User: What surface does this minibinder cover? Its target is a restriction endonuclease type IV Mrr domain-containing protein, possibly just one domain of it.

Target sequence: MVNSRNKGAAFERFIVNKINNYFSSNNIDKRVKRNLDQYQEKGQADIYLDNFAIECKRYKAGSNMPRNNWWTQTLESAGDKYIPILIWKYDRQKIQCIVPAWLVSDVPRSNKITMMCPLTDLCENMDEILQKAHGC

Starting binder, 76 residues: MKKFRLVLFPNDDEELEEILEILKKYYPGMNLDFSKIKEKGYSILYLELKDDGTISVKIKSPDGKTFTVEIEAVKN

Predicted complex (target, then binder):
Amino acid sequence: MVNSRNKGAAFERFIVNKINNYFSSNNIDKRVKRNLDQYQEKGQADIYLDNFAIECKRYKAGSNMPRNNWWTQTLESAGDKYIPILIWKYDRQKIQCIVPAWLVSDVPRSNKITMMCPLTDLCENMDEILQKAHGC
Amino acid sequence: MKKFRLVLFPNDDEELEEILEILKKYYPGMNLDFSKIKEKGYSILYLELKDDGTISVKIKSPDGKTFTVEIEAVKN
Repeated sequence: MVNSRNKGAAFERFIVNKINNYFSSNNIDKRVKRNLDQYQEKGQADIYLDNFAIECKRYKAGSNMPRNNWWTQTLESAGDKYIPILIWKYDRQKIQCIVPAWLVSDVPRSNKITMMCPLTDLCENMDEILQKAHGC
Repeated sequence: MKKFRLVLFPNDDEELEEILEILKKYYPGMNLDFSKIKEKGYSILYLELKDDGTISVKIKSPDGKTFTVEIEAVKN
């Protein structure tokens, strides 16, 4: 069914709105939007926020875990310039995230060590994550 | 409040060993042995370190079947 592109775009818009609502609610003067160049250029992330590159995956069915190659794709999209974040949703499941563990814990700065959490927990810790990302 | 789950997605055996060496700096008494899994030709898809000290490992057989096994970290 060709409507899978519409599900993906709708999910990206939902994630953008969620992030921007968090910023507004916490008086953070930041705003994100979808990266529309992703349809014209390889290696582009779906959403850029400061030095983060965010990949979004929306699928009908799956386990509660990401597909095997999704983190590798996320690392490739982020490259050397950006911090990778992966966000995905399967039908009737919570929105889940993978982030580098050094953003949320006291572990070595490697994007190969990762943590998983629901999107809600990521949002609850956004201030700490943003501070860590800026080298604080 | 909410805990982030430590879940690792090694691409191959070399990356797995690199990740484990990094984790030993954080968990110095940890010793994980995947040799029996490797002897059977299984590959590791991902693993999770749980709060109770068990490791949940998702593995894939050569014929494509997937299984979850739980192991305990072994001290030196």

Model: It covers a largely hydrophobic patch around the target strand running from Thr114 to Pro118. The binder's first strand pairs with that strand, its first helix lies against the target loop from Asp106 to Ile113, and other side chains reach target Met65, Pro66 and Ile98. Every structure and outcome here comes from computed predictions of the interface, with nothing measured in a lab.

User: The first step is R5N, in the binder's first strand. What happens?

Model: Predicted binding is about the same. Asn5 keeps the backbone hydrogen bond to target Met116, while binder Phe9 shifts from target Met65 and Pro66 toward Trp71, Lys112 and Thr114. The starting design remains the parent sequence, the best so far, on which each mutation is made.

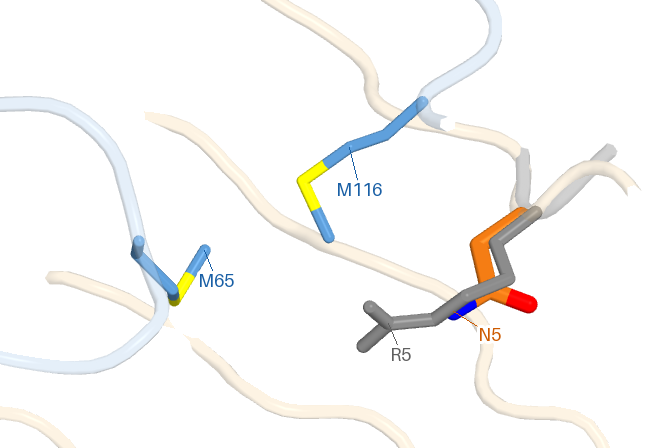
R5N near target Met65 and Met116, with the old side chain gray, the new one orange and target residues blue. Dashes in these pictures mark polar contacts in a single prediction; only those that persist from model to model count as bonds in the text.

User: What about R5Y at the same position?

Model: This is a poorer predicted binder, so Arg5 stays. The backbone bond to target Met116 persists and binder Val7 gains contact with target Met65, so the contacts do not explain the decline.

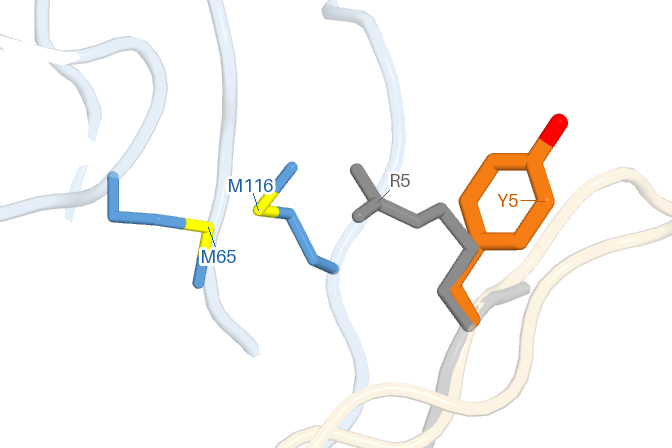
R5Y beside target Met65 and Met116.

User: Further along that strand, what does L8K do?

Model: It is predicted to impair binding severely. Leu8 rests against target Ile113, whereas the lysine variant has no reliable placement. A charge is probably costly at this hydrophobic contact, and leucine is kept.

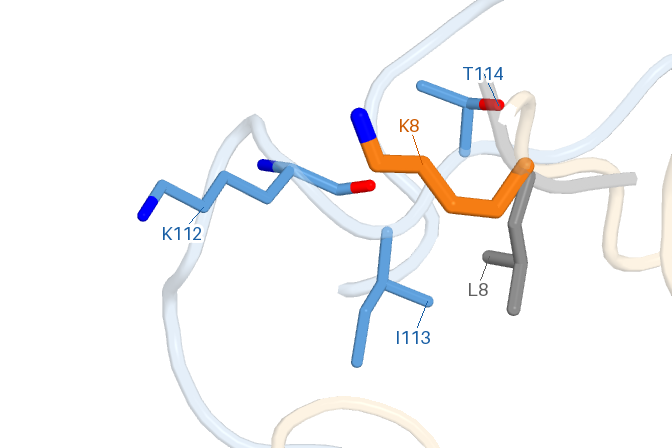
L8K with target Lys112, Ile113 and Thr114.

User: How does Y46L, in the second strand, fare?

Model: It makes a poorer predicted binder and is dropped. Leu46 still meets target Met65, but binder Phe9 trades that methionine for target Trp71, and binder Leu45 reaches target Asn68. The broad tyrosine ring may support this corner better.

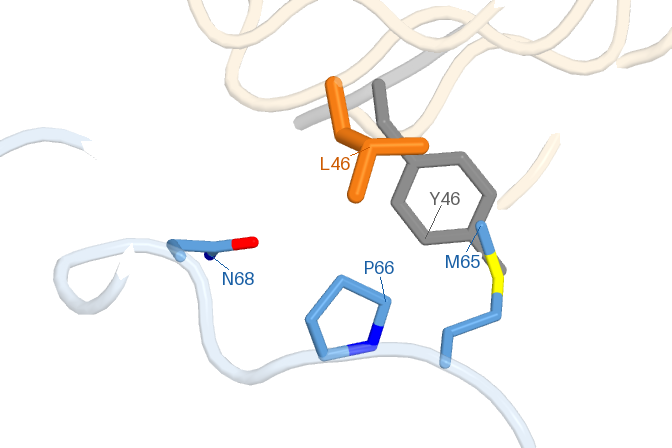
Y46L near target Met65, Pro66 and Asn68.

User: And L23I, in the first helix?

Model: The mutation is predicted to impair binding, so Leu23 stays. Leucine sits against target Ile113, which isoleucine only grazes. As the two are the same size, shape probably matters here.

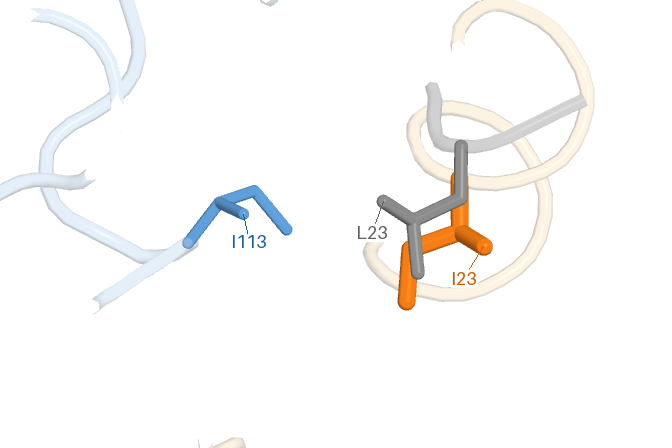
L23I beside target Ile113.

User: What does I22R do next door?

Model: It is predicted to improve binding and enters the parent sequence. Ile22 touches target Pro108 and Ile113; Arg22 keeps the proline contact and hydrogen-bonds to the backbone of target Arg109. A long side chain with a polar tip plausibly suits this loop. Other shifts may contribute: binder Lys3 meets target Asp121, binder Val7 moves from target Met116 to Met65, and binder Phe9 leaves target Met65 and Pro66 for Trp71.

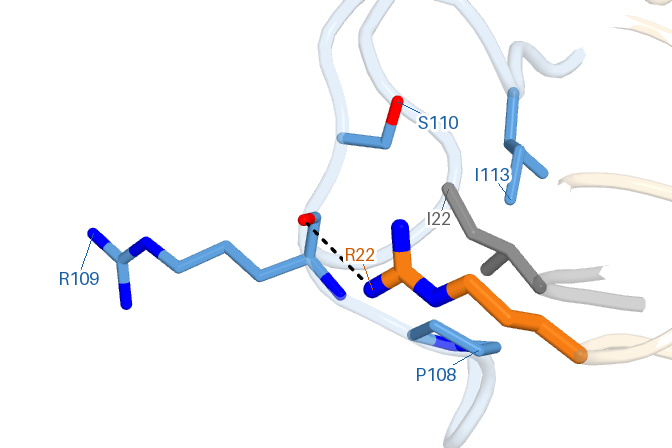
I22R with target Pro108, Arg109, Ser110 and Ile113.

User: With that in place, what comes of R5W?

Model: The result is a much poorer predicted binder, and it is discarded. Trp5 keeps the backbone bond and adds packing against target Met116, but binder Lys3 and Leu45 lose target Asp121 and Asn68, respectively. The bulky ring may unsettle its surroundings.

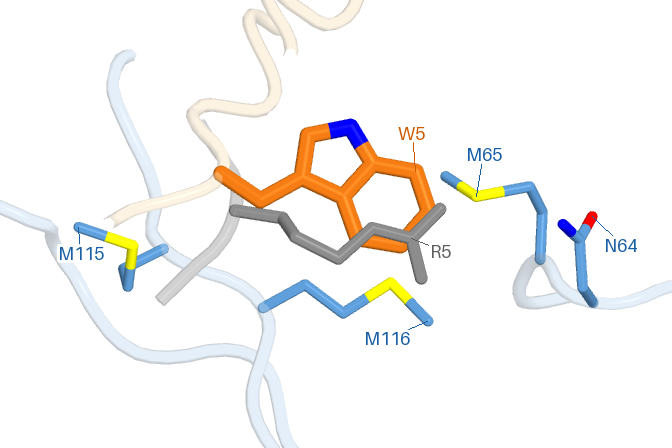
R5W among target Asn64, Met65, Met115 and Met116.

User: What about F9L, in the loop after the first strand?

Model: This is a better predicted binder and becomes the parent sequence. Like phenylalanine, Leu9 contacts target Trp71 and Ile98, but it gains Pro66 while giving up Thr114 and a backbone bond to Lys112. Binder Phe4 reaches target Val99, binder Val7 returns to target Met116, and binder Asn11 switches its hydrogen bond from target Lys112 to Thr72. A smaller hydrophobic group may seat the strand more comfortably.

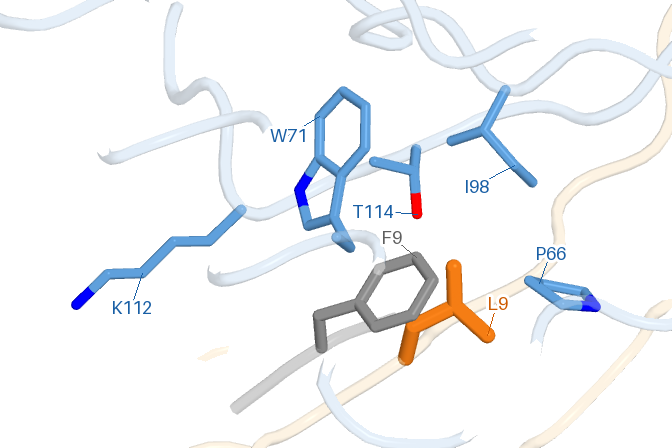
F9L with target Pro66, Trp71, Ile98, Lys112 and Thr114.

User: And if that position changes again, with L9K?

Model: Binding is predicted to be greatly impaired, so Leu9 stays. No dependable complex emerges, probably because target Pro66, Trp71 and Ile98, which surround the leucine, offer no opposite charge for lysine.

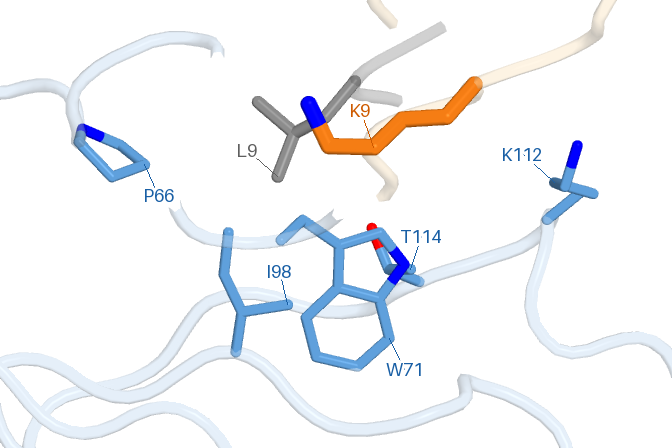
L9K with target Pro66, Trp71, Ile98, Lys112 and Thr114.

User: Back in the helix, how does I19E do?

Model: It gives a far poorer predicted binder and is set aside. Ile19 lies against target Lys112, while the variant cannot be placed with confidence. Although glutamate could pair with lysine in principle, this spot seems to need nonpolar packing along the lysine's carbon chain.

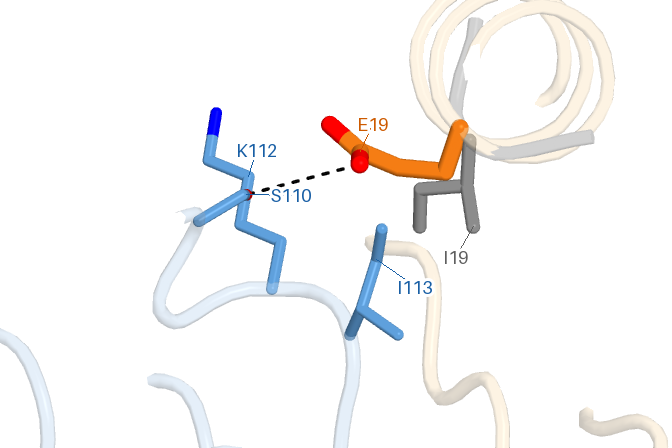
I19E near target Ser110, Lys112 and Ile113.

User: What is the effect of L23V?

Model: Predicted binding is essentially unchanged, and the parent sequence keeps leucine. Valine preserves the contact with target Ile113. That contact may be what counts, though isoleucine's result comes from a different parent sequence.

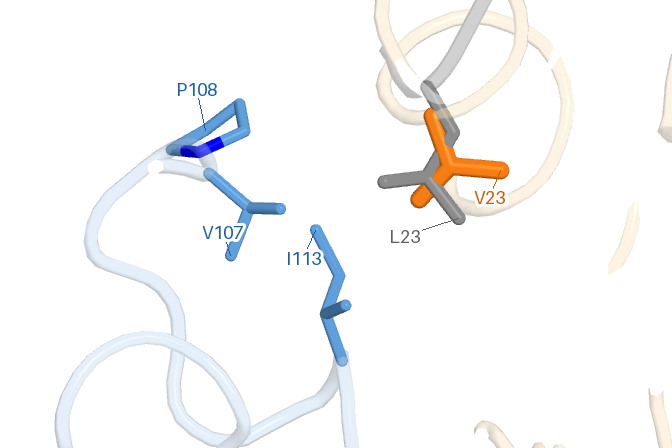
L23V beside target Val107, Pro108 and Ile113.

User: How does R5Y behave in the present parent sequence?

Model: Here it is predicted to impair binding sharply, and again it is rejected. Arg5 pairs its backbone with target Met116, but the tyrosine variant finds no convincing position. This strengthens the inference that aromatic rings suit the site poorly.

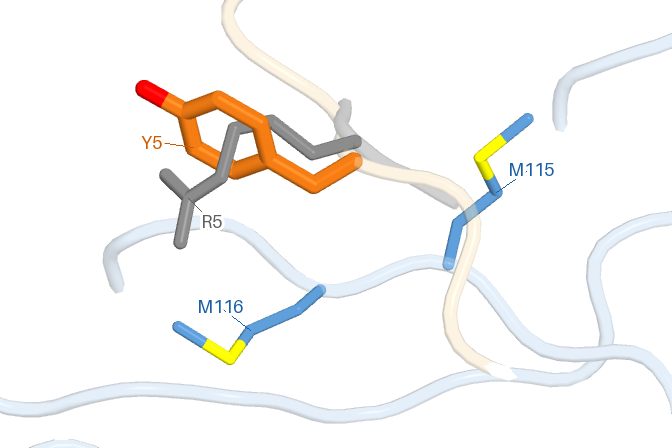
R5Y near target Met115 and Met116.

User: What does the loop mutation N11D do?

Model: It yields a poorer predicted binder, so Asn11 remains. The hydrogen bond to target Thr72 gives way to a salt bridge with target Lys112. Binder Glu15 loses its packing against that lysine, and binder Leu9 slides from target Pro66 toward Thr114. The new charge pair may pull the loop out of a better arrangement.

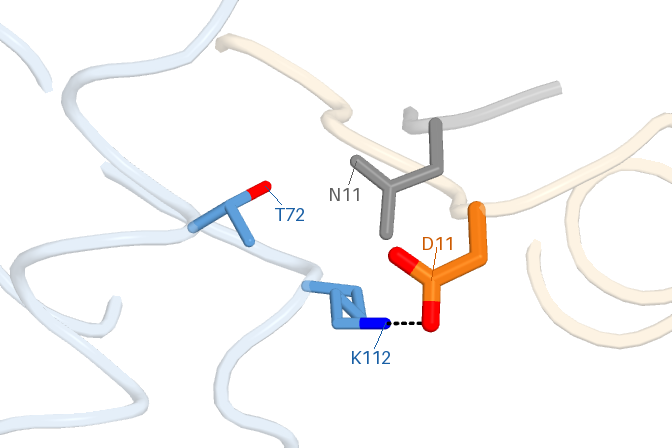
N11D with target Thr72 and Lys112.

User: And F4L, just before the first strand?

Model: This step is predicted to impair binding heavily and is not kept. Phe4 spans target Val99, Val104, Met115, Cys117 and Asn125; with leucine, the binder's placement becomes uncertain. Leucine is probably too small to fill so broad a site.

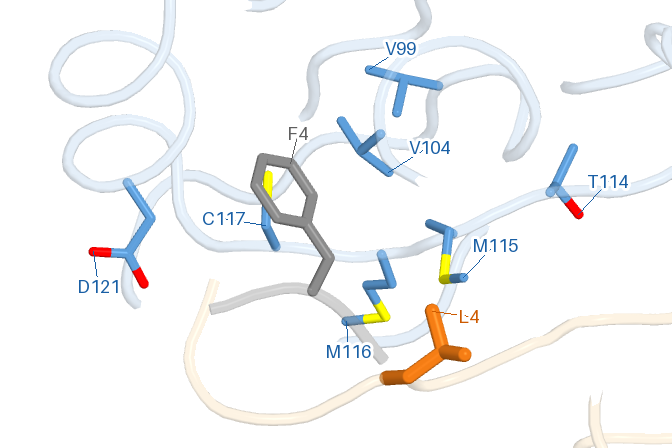
F4L laid onto the earlier design's pose, with target Val99, Val104, Thr114, Met115, Met116, Cys117 and Asp121.

User: What happens with M1S, at the binder's amino terminus?

Model: It is predicted to improve binding and joins the parent sequence. Met1 has no stable target contact and Ser1 only brushes target Asn125, so the contacts leave the gain unexplained.

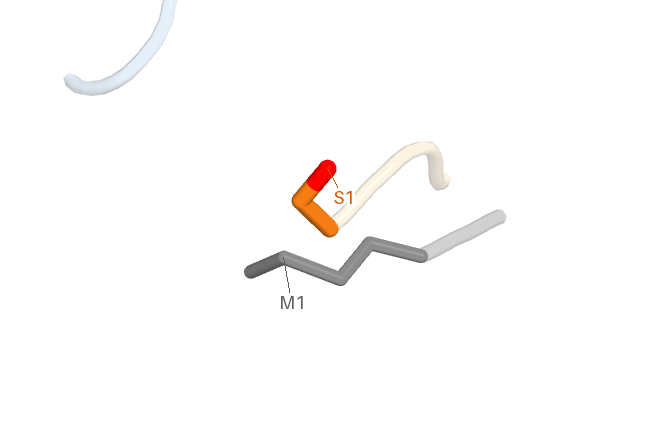
M1S, with no target residue close enough to draw.

User: How does R5N fare on this background?

Model: It now makes a much poorer predicted binder, and Arg5 is retained. The backbone bond survives, but binder Val7 moves from target Met116 to Met65, binder Leu9 loses target Pro66, and binder Asn11 swaps target Thr72 for Lys112. A mutation that is neutral in one sequence can apparently be costly in another.

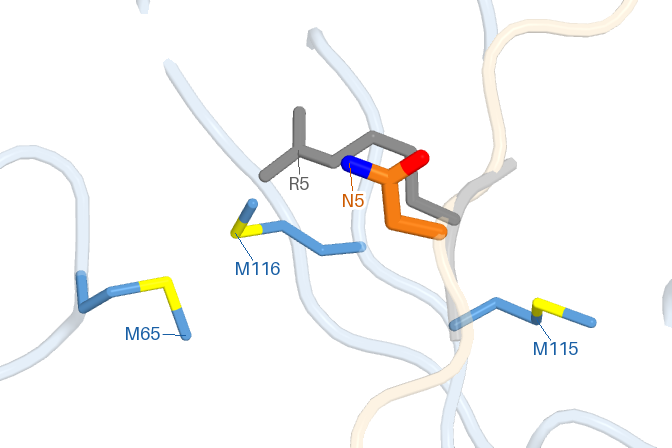
R5N beside target Met65, Met115 and Met116.

User: What about T66E, in the binder's fourth strand?

Model: Predicted binding holds about level, and the parent sequence stays as it is. Neither side chain engages the target consistently, which probably explains the indifference.

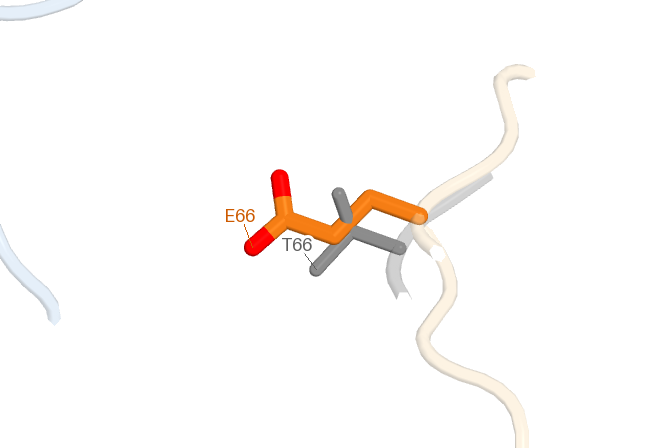
T66E, with no target residue near enough to show.

User: And Y27R, in the loop after the helix?

Model: The variant is a far poorer predicted binder, so Tyr27 stays. Tyrosine lightly touches target Val107 and Met115, whereas Arg27 makes no lasting contact, although binder Arg5 gains packing against target Met116. Such small changes hardly explain the loss; the ring may help support the binder's own fold.

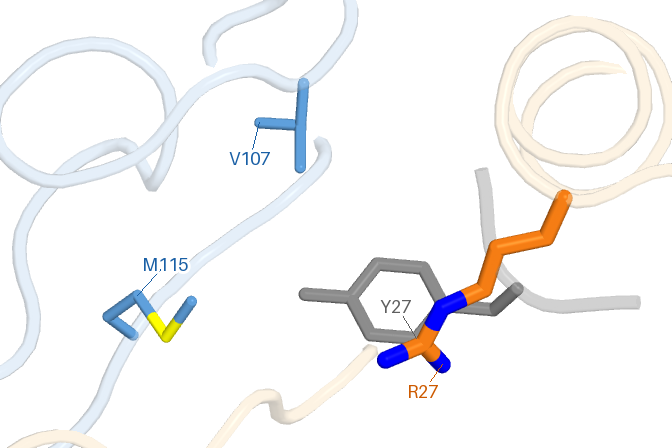
Y27R near target Val107 and Met115.

User: Which design is best overall?

Model: The one carrying M1S, F9L and I22R, a far better predicted binder than the start, with a confidently modelled interface.

Final sequence: SKKFRLVLLPNDDEELEEILERLKKYYPGMNLDFSKIKEKGYSILYLELKDDGTISVKIKSPDGKTFTVEIEAVKN

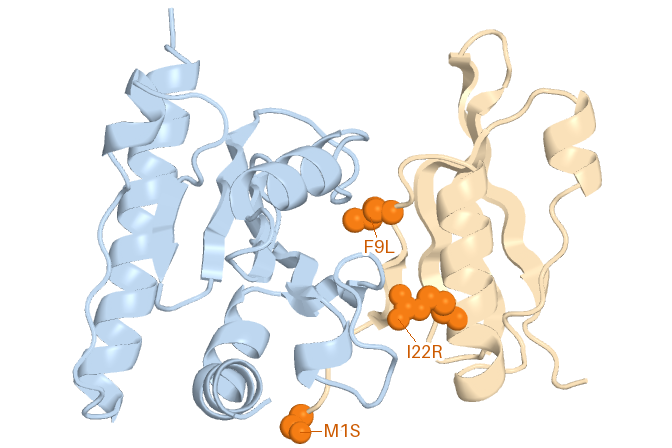
The final complex, with the target pale blue, the binder pale orange and side chains that differ from the start as orange spheres.

User: So what does this target want from a binder?

Model: The predictions favor a strand whose backbone, at binder Arg5 and Val7, pairs with target Met116 and Thr114. Around it they favor hydrophobic side chains: a large ring at binder Phe4, binder Leu6 and Leu8 against target Met115 and Ile113, and binder Leu9 against target Pro66, Trp71 and Ile98.

On the helix, they favor nonpolar Ile19 and Leu23 by target Lys112 and Ile113, with binder Glu15 supplying a salt bridge to that lysine. Binder Arg22 lies on target Pro108, though its hydrogen bond is absent from the final model. At the edges, the binder does best with neutral Asn11, Tyr27, Tyr46 and Ser1.

The predictions argue against lysine at binder positions 8 and 9, a negative charge at 11 or 19, arginine at 27, isoleucine at 23, and leucine in place of the rings at 4 and 46. They also favor keeping Arg5 over an aromatic residue or asparagine, even though its main contact is through the backbone.